Client: What surface of chloramphenicol acetyltransferase from Sulfobacillus does this minibinder cover?

Consultant: A mostly helical, hydrophobic face with charged edges. The structures and outcomes here are computed, not measured, so real binding may differ.

Client: The target sequence is MQEPDLTLIRHLKNHGKFEEAREQLAQWMEAEADNPYLEFEMGLILDGLESLTDAIDFYNRAMEHDPPNALKRRIFISLANDLRLKGKIYDSRQWLEQARKEFPHDMAIDLFYALSLWKDDDRGSAFRLVWTMILNEPTFKDLDPYRTTLRHYSRHFNDRP

The 86-residue starting binder is MSFLERARDRVRRRQRRVAEDGVSSPAAVLALLFATMIVDDVDDGESSEETEEALSELFEIIESDDESSAASAVSIFLRFLASLAS

This is the structural model for those sequences.
């Protein structure tokens, strides 16, 4: 499936015209059902309208329609972020666990995974994930002096001996 | 309009940008993570001078196009944690 030309839709979004973008995209979706690129873009528009429940529905539809890998990565992240904001922390983390299997060492995915652990009151695991991100990221070499301190606060944060 | 409520709005907007466009730099990612943890941990309606200073510094890293280091973000967060222990 080829990526559609979304220049007009993204122009409308970038200028705050979310309702106009939604209406235009809906017409395109009537002509091309089950296109995951259009479904994902509708999700993004609905995020801008703060209609998170509807955005999540479109992200799920996009995921069900065999998105190419580059699109699938973006759906994982947007879906997980909206689920966390709606308070569905376990659902968000479950999607991010799958995302981490398919896209290992992705900093955006790891960011939202750490946030899901933080919200789930597993702050020790969230802090250990941050430490792991630090150790696995080559550009973080200036953090070597902080290794012991980060490990200590991981144990301290969790309140678990 | 409270500092903390504005900070929460800024964090949510930046999280959405990361979800849509991906990350900009490793330092910005860590700064956003730490800022989110701080705003989630602090009660509504009250923020200390230390909390507001930490968030302001983290937002500078998040919004900067500079080669800010991850060490700066970690240092800010560790100072915040130390202020909670005292």
């Amino acid at each position: 499936m080829q990526e559609p030309d979304l220049t007009l839709i993204r122009h409308l979004k970038n200028h705050g015209k979310f309702e106009e973008a939604r209406e235009q995209l809906a017409q395109w979706m009537e002509a091309e059902a089950d296109n995951p690129y259009l479904e994902f873009e509708m999700g993004l528009i609905l995020d801008g309208l703060e209609s998170l429940t509807d955005a999540i529905d479109f992200y799920n539809r996009a995921m069900e329609h065999d998105p190419p890998n580059a699109l699938k990565r973006r759906i994982f992240i947007s879906l997980a972020n909206d689920l966390r904001l709606k308070g569905k922390i376990y659902d968000s983390r479950q999607w991010l666990e799958q995302a981490r299997k398919e896209f290992p060492h992705d900093m955006a995915i790891d960011l939202f995974y750490a946030l899901s652990l933080w919200k789930d009151d597993d702050r020790g695991s969230a802090f250990r994930l941050v430490w792991t991100m630090i150790l696995n990221e080559p550009t973080f070499k200036d953090l070597d002096p902080y290794r012991t301190t980060l490990r200590h606060y991981s144990r301290h944060f969790n309140d678990r001996p | 309009m409270s500092f903390l409520e504005r900070a929460r709005d800024r964090v949510r907007r930046r999280q959405r940008r990361v979800a849509e466009d991906g990350v900009s730099s490793p330092a910005a990612v860590l700064a956003l993570l730490f800022a989110t943890m701080i705003v989630d941990d602090v009660d509504d309606g009250e923020s200390s001078e230390e909390t507001e200073e930490a968030l302001s510094e983290l937002f500078e890293i998040i919004e900067s196009d500079d080669e800010s280091s991850a060490a700066s973000a970690v240092s800010i967060f560790l100072r915040f944690l130390a202020s909670l222990a005292s």

Throughout, mutated residues are the binder's and their partners are the target's. What about Val18 to Ser with Leu78 to Ile? Val18, in helix 1, touches Ala108; Leu78, in helix 4, touches Tyr146, Thr149 and Tyr153.

Consultant: This design is predicted to bind worse than the start, which remains the running best. Ser18 has no steady partner and Ile78 loses Tyr153, so reduced hydrophobic packing at either site may be responsible.

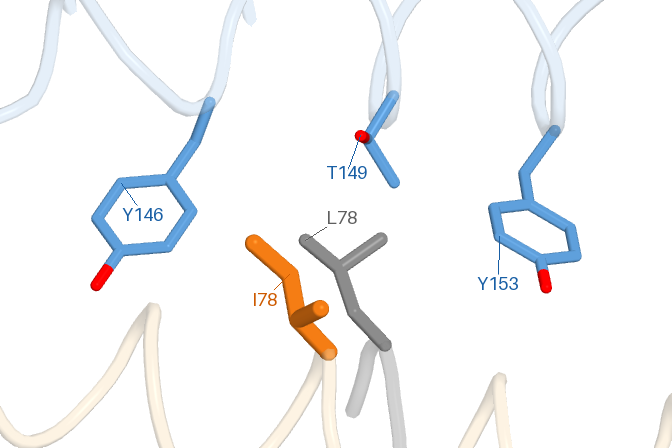
Leu78 to Ile near target Tyr146, Thr149 and Tyr153, with the old side chain gray, the new orange and target residues blue. Throughout, dashed lines are the polar contacts of just the one model drawn; the text follows the consensus of the predictions, so the two can differ.

Client: And Val18 to Met, Pro26 to Leu, Leu30 to Tyr and Leu81 to Val? Val18 meets Ala108, the two helix 2 residues share Phe140, and Leu81 touches Tyr153 and Phe157.

Consultant: Predicted binding is about the same, so none is kept. Met18 shifts to Phe112, while Leu26 adds Thr139, Tyr30 adds Met107 and Met133, and Val81 adds Phe127, without net benefit.

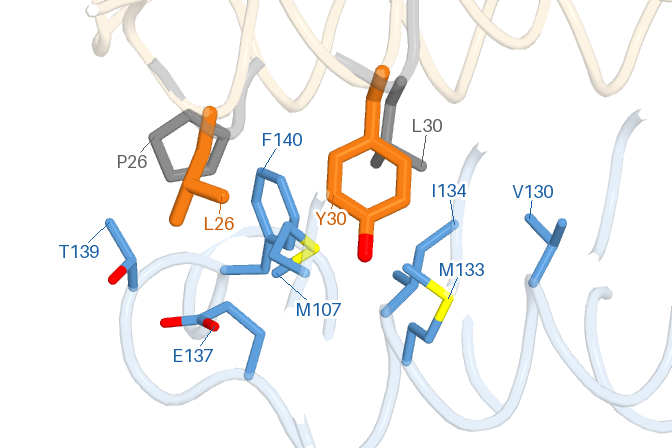
Leu30 to Tyr and Pro26 to Leu near target Met107, Met133 and Phe140.

Client: What of Met37 to Phe with Ser83 to Arg? Met37, in helix 2, rests against Trp118; Ser83 has no steady partner.

Consultant: The pair is predicted to boost binding and becomes the running best. Phe37 nestles among Ala114, Leu115, Trp118 and Val130, with a backbone hydrogen bond to Trp118. Arg83 finds no partner, so the ring filling a hydrophobic pocket is the likelier explanation, though neither mutation is tested alone.

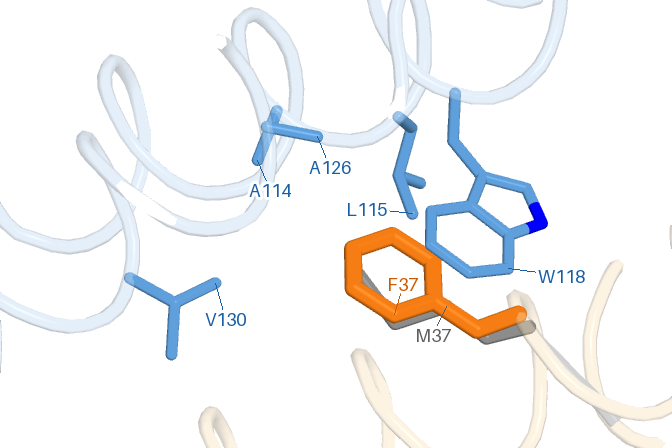
Met37 to Phe near target Ala114, Leu115, Trp118 and Val130.

Client: How about Glu20 to Gln and Thr36 to Ser? Glu20 touches Leu44, with a salt bridge to Lys13 and a backbone hydrogen bond to Arg74. Thr36 touches Leu115.

Consultant: This is predicted to bind better, and both carry forward. Gln20 keeps only Leu44, Ser36 keeps Leu115, and binder Arg16 gains a salt bridge to Glu50 and a hydrogen bond to Asp47's backbone. Removing a negative charge near these acidic target residues may help.

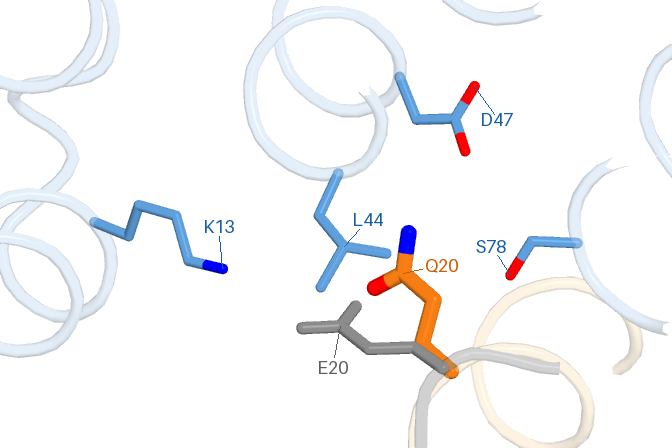
Glu20 to Gln near target Lys13, Leu44 and Asp47.

Client: Suppose we combine Phe37 to Ser with Asp41 to Glu? Phe37 occupies the pocket by Trp118, and Asp41, a turn along, pairs with Arg123.

Consultant: That is predicted to bind far worse and is dropped. Ser37 retains only Trp118, whereas Glu41 keeps the salt bridge and hydrogen-bonds to Trp118. A small polar side chain probably leaves the pocket unfilled.

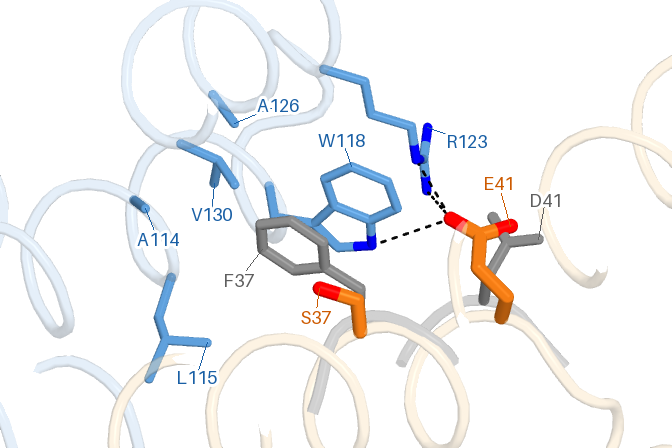
Phe37 to Ser and Asp41 to Glu near target Trp118, Arg123 and Val130.

Client: What about Phe3 to Tyr, Glu5 to Gln, Val29 to Lys and Leu84 to Glu? The first two lack steady contacts, Val29 touches Met107 and Leu111, and Leu84 grazes Arg160.

Consultant: Together they are predicted to boost binding, giving a new running best. Tyr3 and Gln5 remain unengaged, and Lys29 keeps both partners. Glu84 forms a salt bridge with Arg123, as binder Asp21 does with Arg73 and Arg74. Better charge pairing may explain the gain, but no single mutation can take credit.

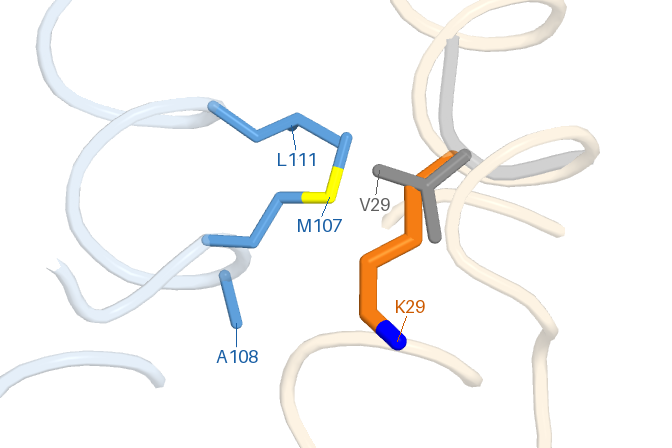
Val29 to Lys near target Met107, Ala108 and Leu111.

Client: And Gly22 to Asp with Asp41 to Ser? Gly22 is a loop residue without steady partners; Asp41 now engages Trp118 and Arg123.

Consultant: Predicted binding hardly moves, and neither is kept. Asp22 finds no partner. Ser41 hydrogen-bonds to Trp118 but loses the salt bridge, suggesting that bridge is dispensable here.

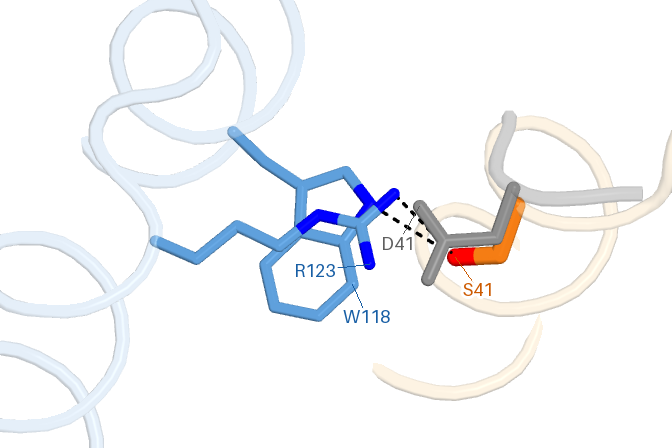
Asp41 to Ser near target Trp118 and Arg123.

Client: What if Asp41 to Ser, beside those same partners, comes with Phe80 to Trp, where there is no steady contact?

Consultant: It is predicted to bind about equally, so the running best stands. Ser41 hydrogen-bonds to both Trp118 and Arg123, perhaps standing in for aspartate, while Trp80 stays unengaged.

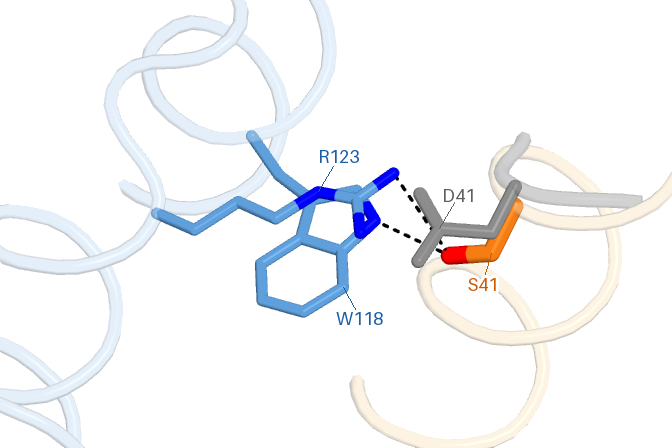
Asp41 to Ser beside target Trp118 and Arg123.

Client: How do Arg16 to His and Ala82 to Glu fare? Arg16 lies against Asp47 and pairs with Glu50; Ala82 has no steady partner.

Consultant: Predicted binding stays level, and neither carries forward. His16 keeps Asp47 without the salt bridge, and Glu82 only brushes Tyr153. That bridge may contribute little.

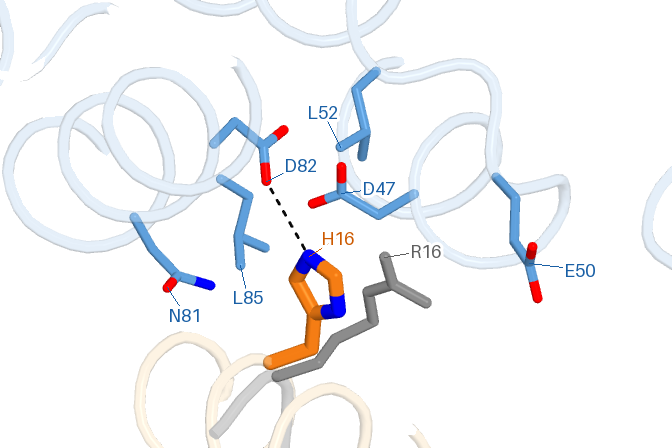
Arg16 to His near target Asp47 and Glu50.

Client: And Gly22 to Asp with Leu78 to Asn? Gly22 is unengaged, while Leu78 touches Thr149 and Tyr153.

Consultant: The design is predicted to bind much the same and is set aside. Asp22 grazes Arg73 and Ala108, Asn78 has no steady contact, and binder Asp21 loses both salt bridges. The contacts don't explain why this is tolerated.

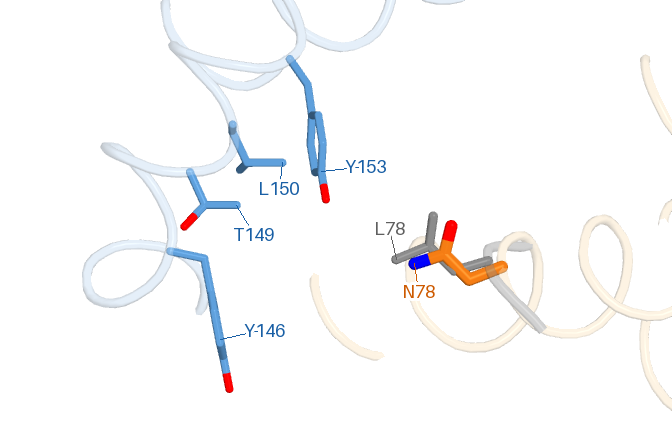
Leu78 to Asn near target Thr149 and Tyr153.

Client: What about Phe37 to Leu and Phe77 to Leu? Phe37 sits in its pocket, and Phe77, in helix 4, meets Trp118 and Phe127.

Consultant: They are predicted to diminish binding, so both rings stay. Leu37 reaches only Trp118, and Leu77 loses steady contact. Hydrophobicity alone seems insufficient at one or both sites, where a ring reaches farther.

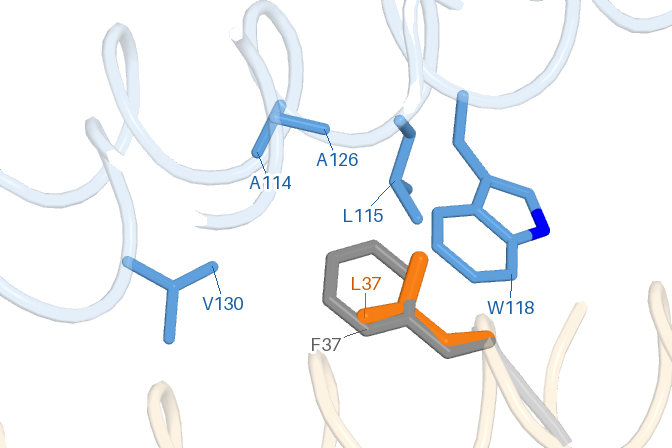
Phe37 to Leu near target Ala114, Leu115, Trp118 and Val130.

Client: Consider Ala19 to Gly, Phe34 to Tyr, Asp41 to Glu and Ala71 to Lys. Ala19 contacts Ile77, Ser78 and Phe112; Phe34 meets Val130; Asp41 engages Trp118 and Arg123; Ala71 touches Asp142.

Consultant: This set is predicted to bind worse and is discarded. Gly19 has only a backbone hydrogen bond to Arg74, Tyr34 loses Val130, Glu41 keeps its salt bridge, and Lys71 shifts to Tyr146. Lost packing could matter, as could glycine's tendency to loosen helices.

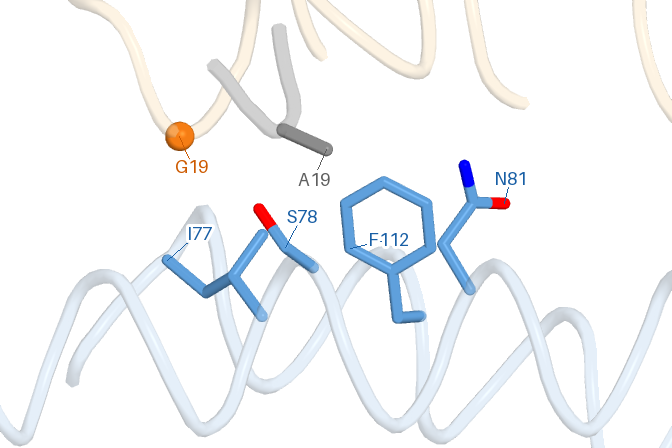
Ala19 to Gly near target Ile77, Ser78 and Phe112.

Client: And Leu32 to Tyr with Ala71 to Asp? Leu32 skims Leu111, and Ala71 rests against Asp142.

Consultant: These are predicted to diminish binding sharply and are dropped. Tyr32 settles against Leu111, Asp71 merely brushes Leu143 and Tyr146, and binder helix 1 rearranges its contacts. Repulsion from target Asp142 or crowding by the tyrosine could be responsible.

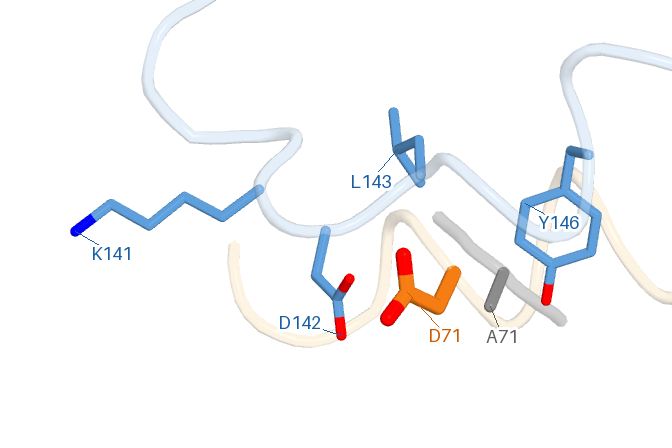
Ala71 to Asp near target Asp142, Leu143 and Tyr146.

Client: What of Ala70 to Asn and Leu81 to Phe, in helix 4? They currently touch Phe140 and Phe157, respectively.

Consultant: The design is predicted to bind worse, leaving the running best in place. Asn70 adds Leu143 and a hydrogen bond to Thr139's backbone. Phe81 gains Trp118 as binder Phe77 loses it, and binder Asp21 loses its salt bridges. The larger side chains may displace existing interactions.

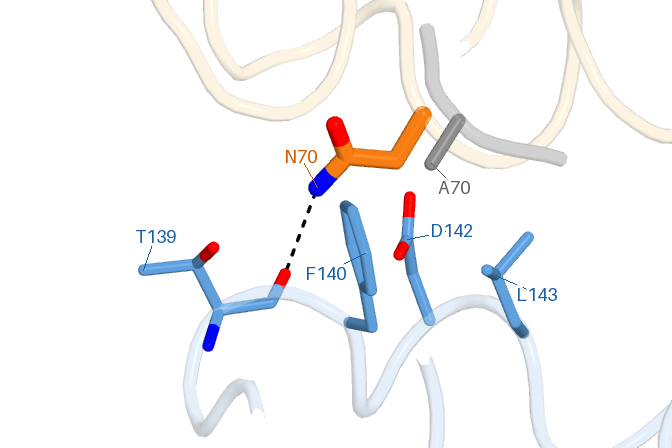
Ala70 to Asn near target Thr139, Phe140 and Leu143.

Client: How about Arg16 to Tyr with Glu67 to Ser? Arg16 contacts Asp47 and Glu50, and Glu67 grazes Thr139.

Consultant: Binding is predicted to stay similar, so neither is adopted. Tyr16 keeps Asp47 and Ser67 has no steady partner. Again, the Glu50 bridge appears optional.

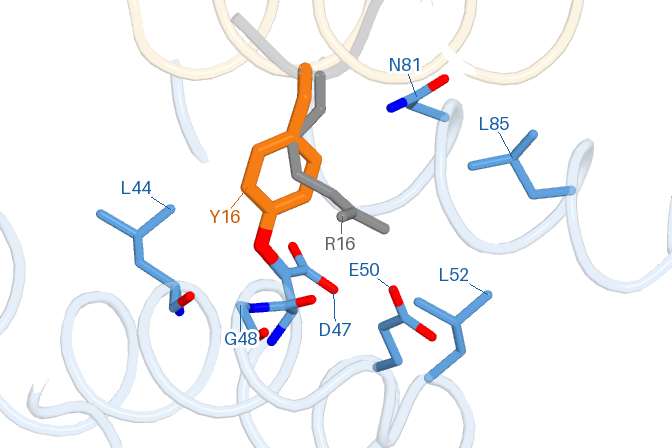
Arg16 to Tyr near target Asp47 and Glu50.

Client: And Leu33 to Ala with Asp41 to Ser? Leu33, in helix 2, lies among Leu111, Ala114, Leu115 and Met133; Asp41 engages Trp118 and Arg123.

Consultant: This is predicted to bind far worse, in a different pose, and is rejected. Ala33 scarcely reaches Leu111, while Ser41 rests against Trp118. Since Ser41 is tolerated in other designs, losing leucine's hydrophobic bulk is the likely cause.

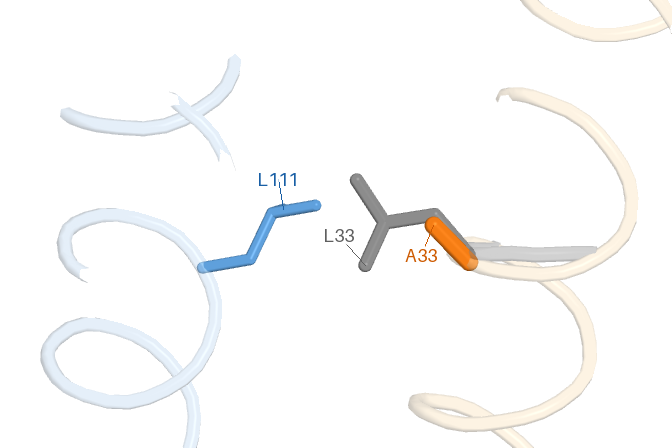
Leu33 to Ala near target Leu111, with the old binder laid onto the new pose.

Client: What about Asp41 to Ser, again beside Trp118 and Arg123, with Ser69 to Ala, where there is no steady contact?

Consultant: Predicted binding is essentially unchanged, and neither is kept. Ser41 only skims its partners and Ala69 has none, further suggesting that position 41 needs no charge.

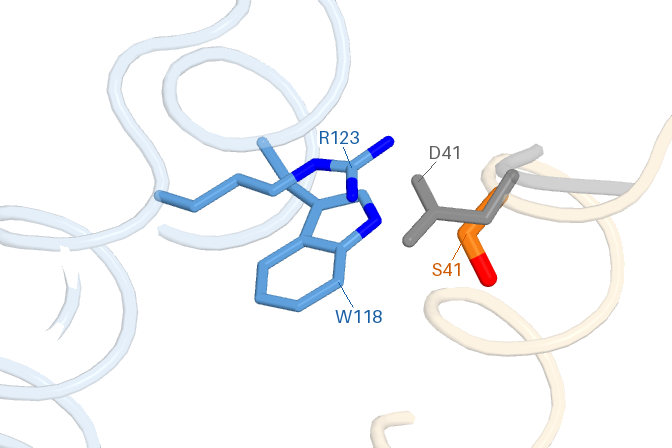
Asp41 to Ser alongside target Trp118 and Arg123.

Client: Which design is best overall?

Consultant: The one combining Phe3 to Tyr, Glu5 to Gln, Glu20 to Gln, Val29 to Lys, Thr36 to Ser, Met37 to Phe, Ser83 to Arg and Leu84 to Glu. It is predicted to bind far better than the start, with a confidently modelled interface.

Its sequence is MSYLQRARDRVRRRQRRVAQDGVSSPAAKLALLFASFIVDDVDDGESSEETEEALSELFEIIESDDESSAASAVSIFLRFLAREAS

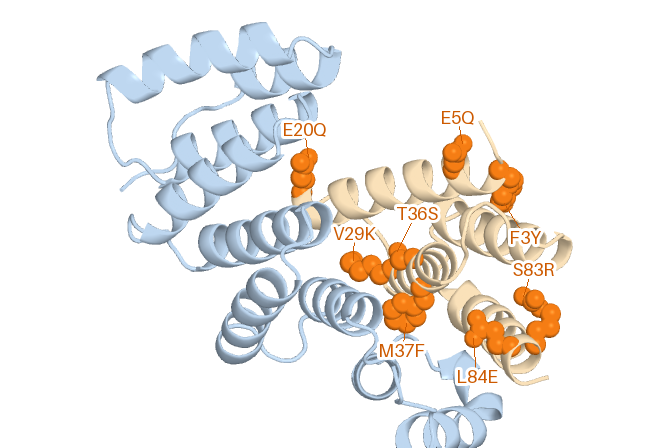
The final complex, with the target pale blue, the binder pale orange and side chains that differ from the start as orange spheres.

Client: So what does this target want from a binder?

Consultant: The predictions favor a hydrophobic center on binder helix 2: Leu33 against target Leu111 and Leu115, and aromatic Phe37 between target Trp118 and Val130. Binder Phe77 and small alanines at 19, 70 and 71 also seem worth keeping, though all the evidence comes from combined mutations.

At the edges, favored designs carry neutral Gln20 near the target's acidic patch and Glu84 opposite target Arg123, while binder positions 16 and 41 tolerate losing their salt bridges. The predictions argue against shrinking binder residue 33 or 37 and, more tentatively, against an acid at 71 or added bulk at 32, 70 or 81.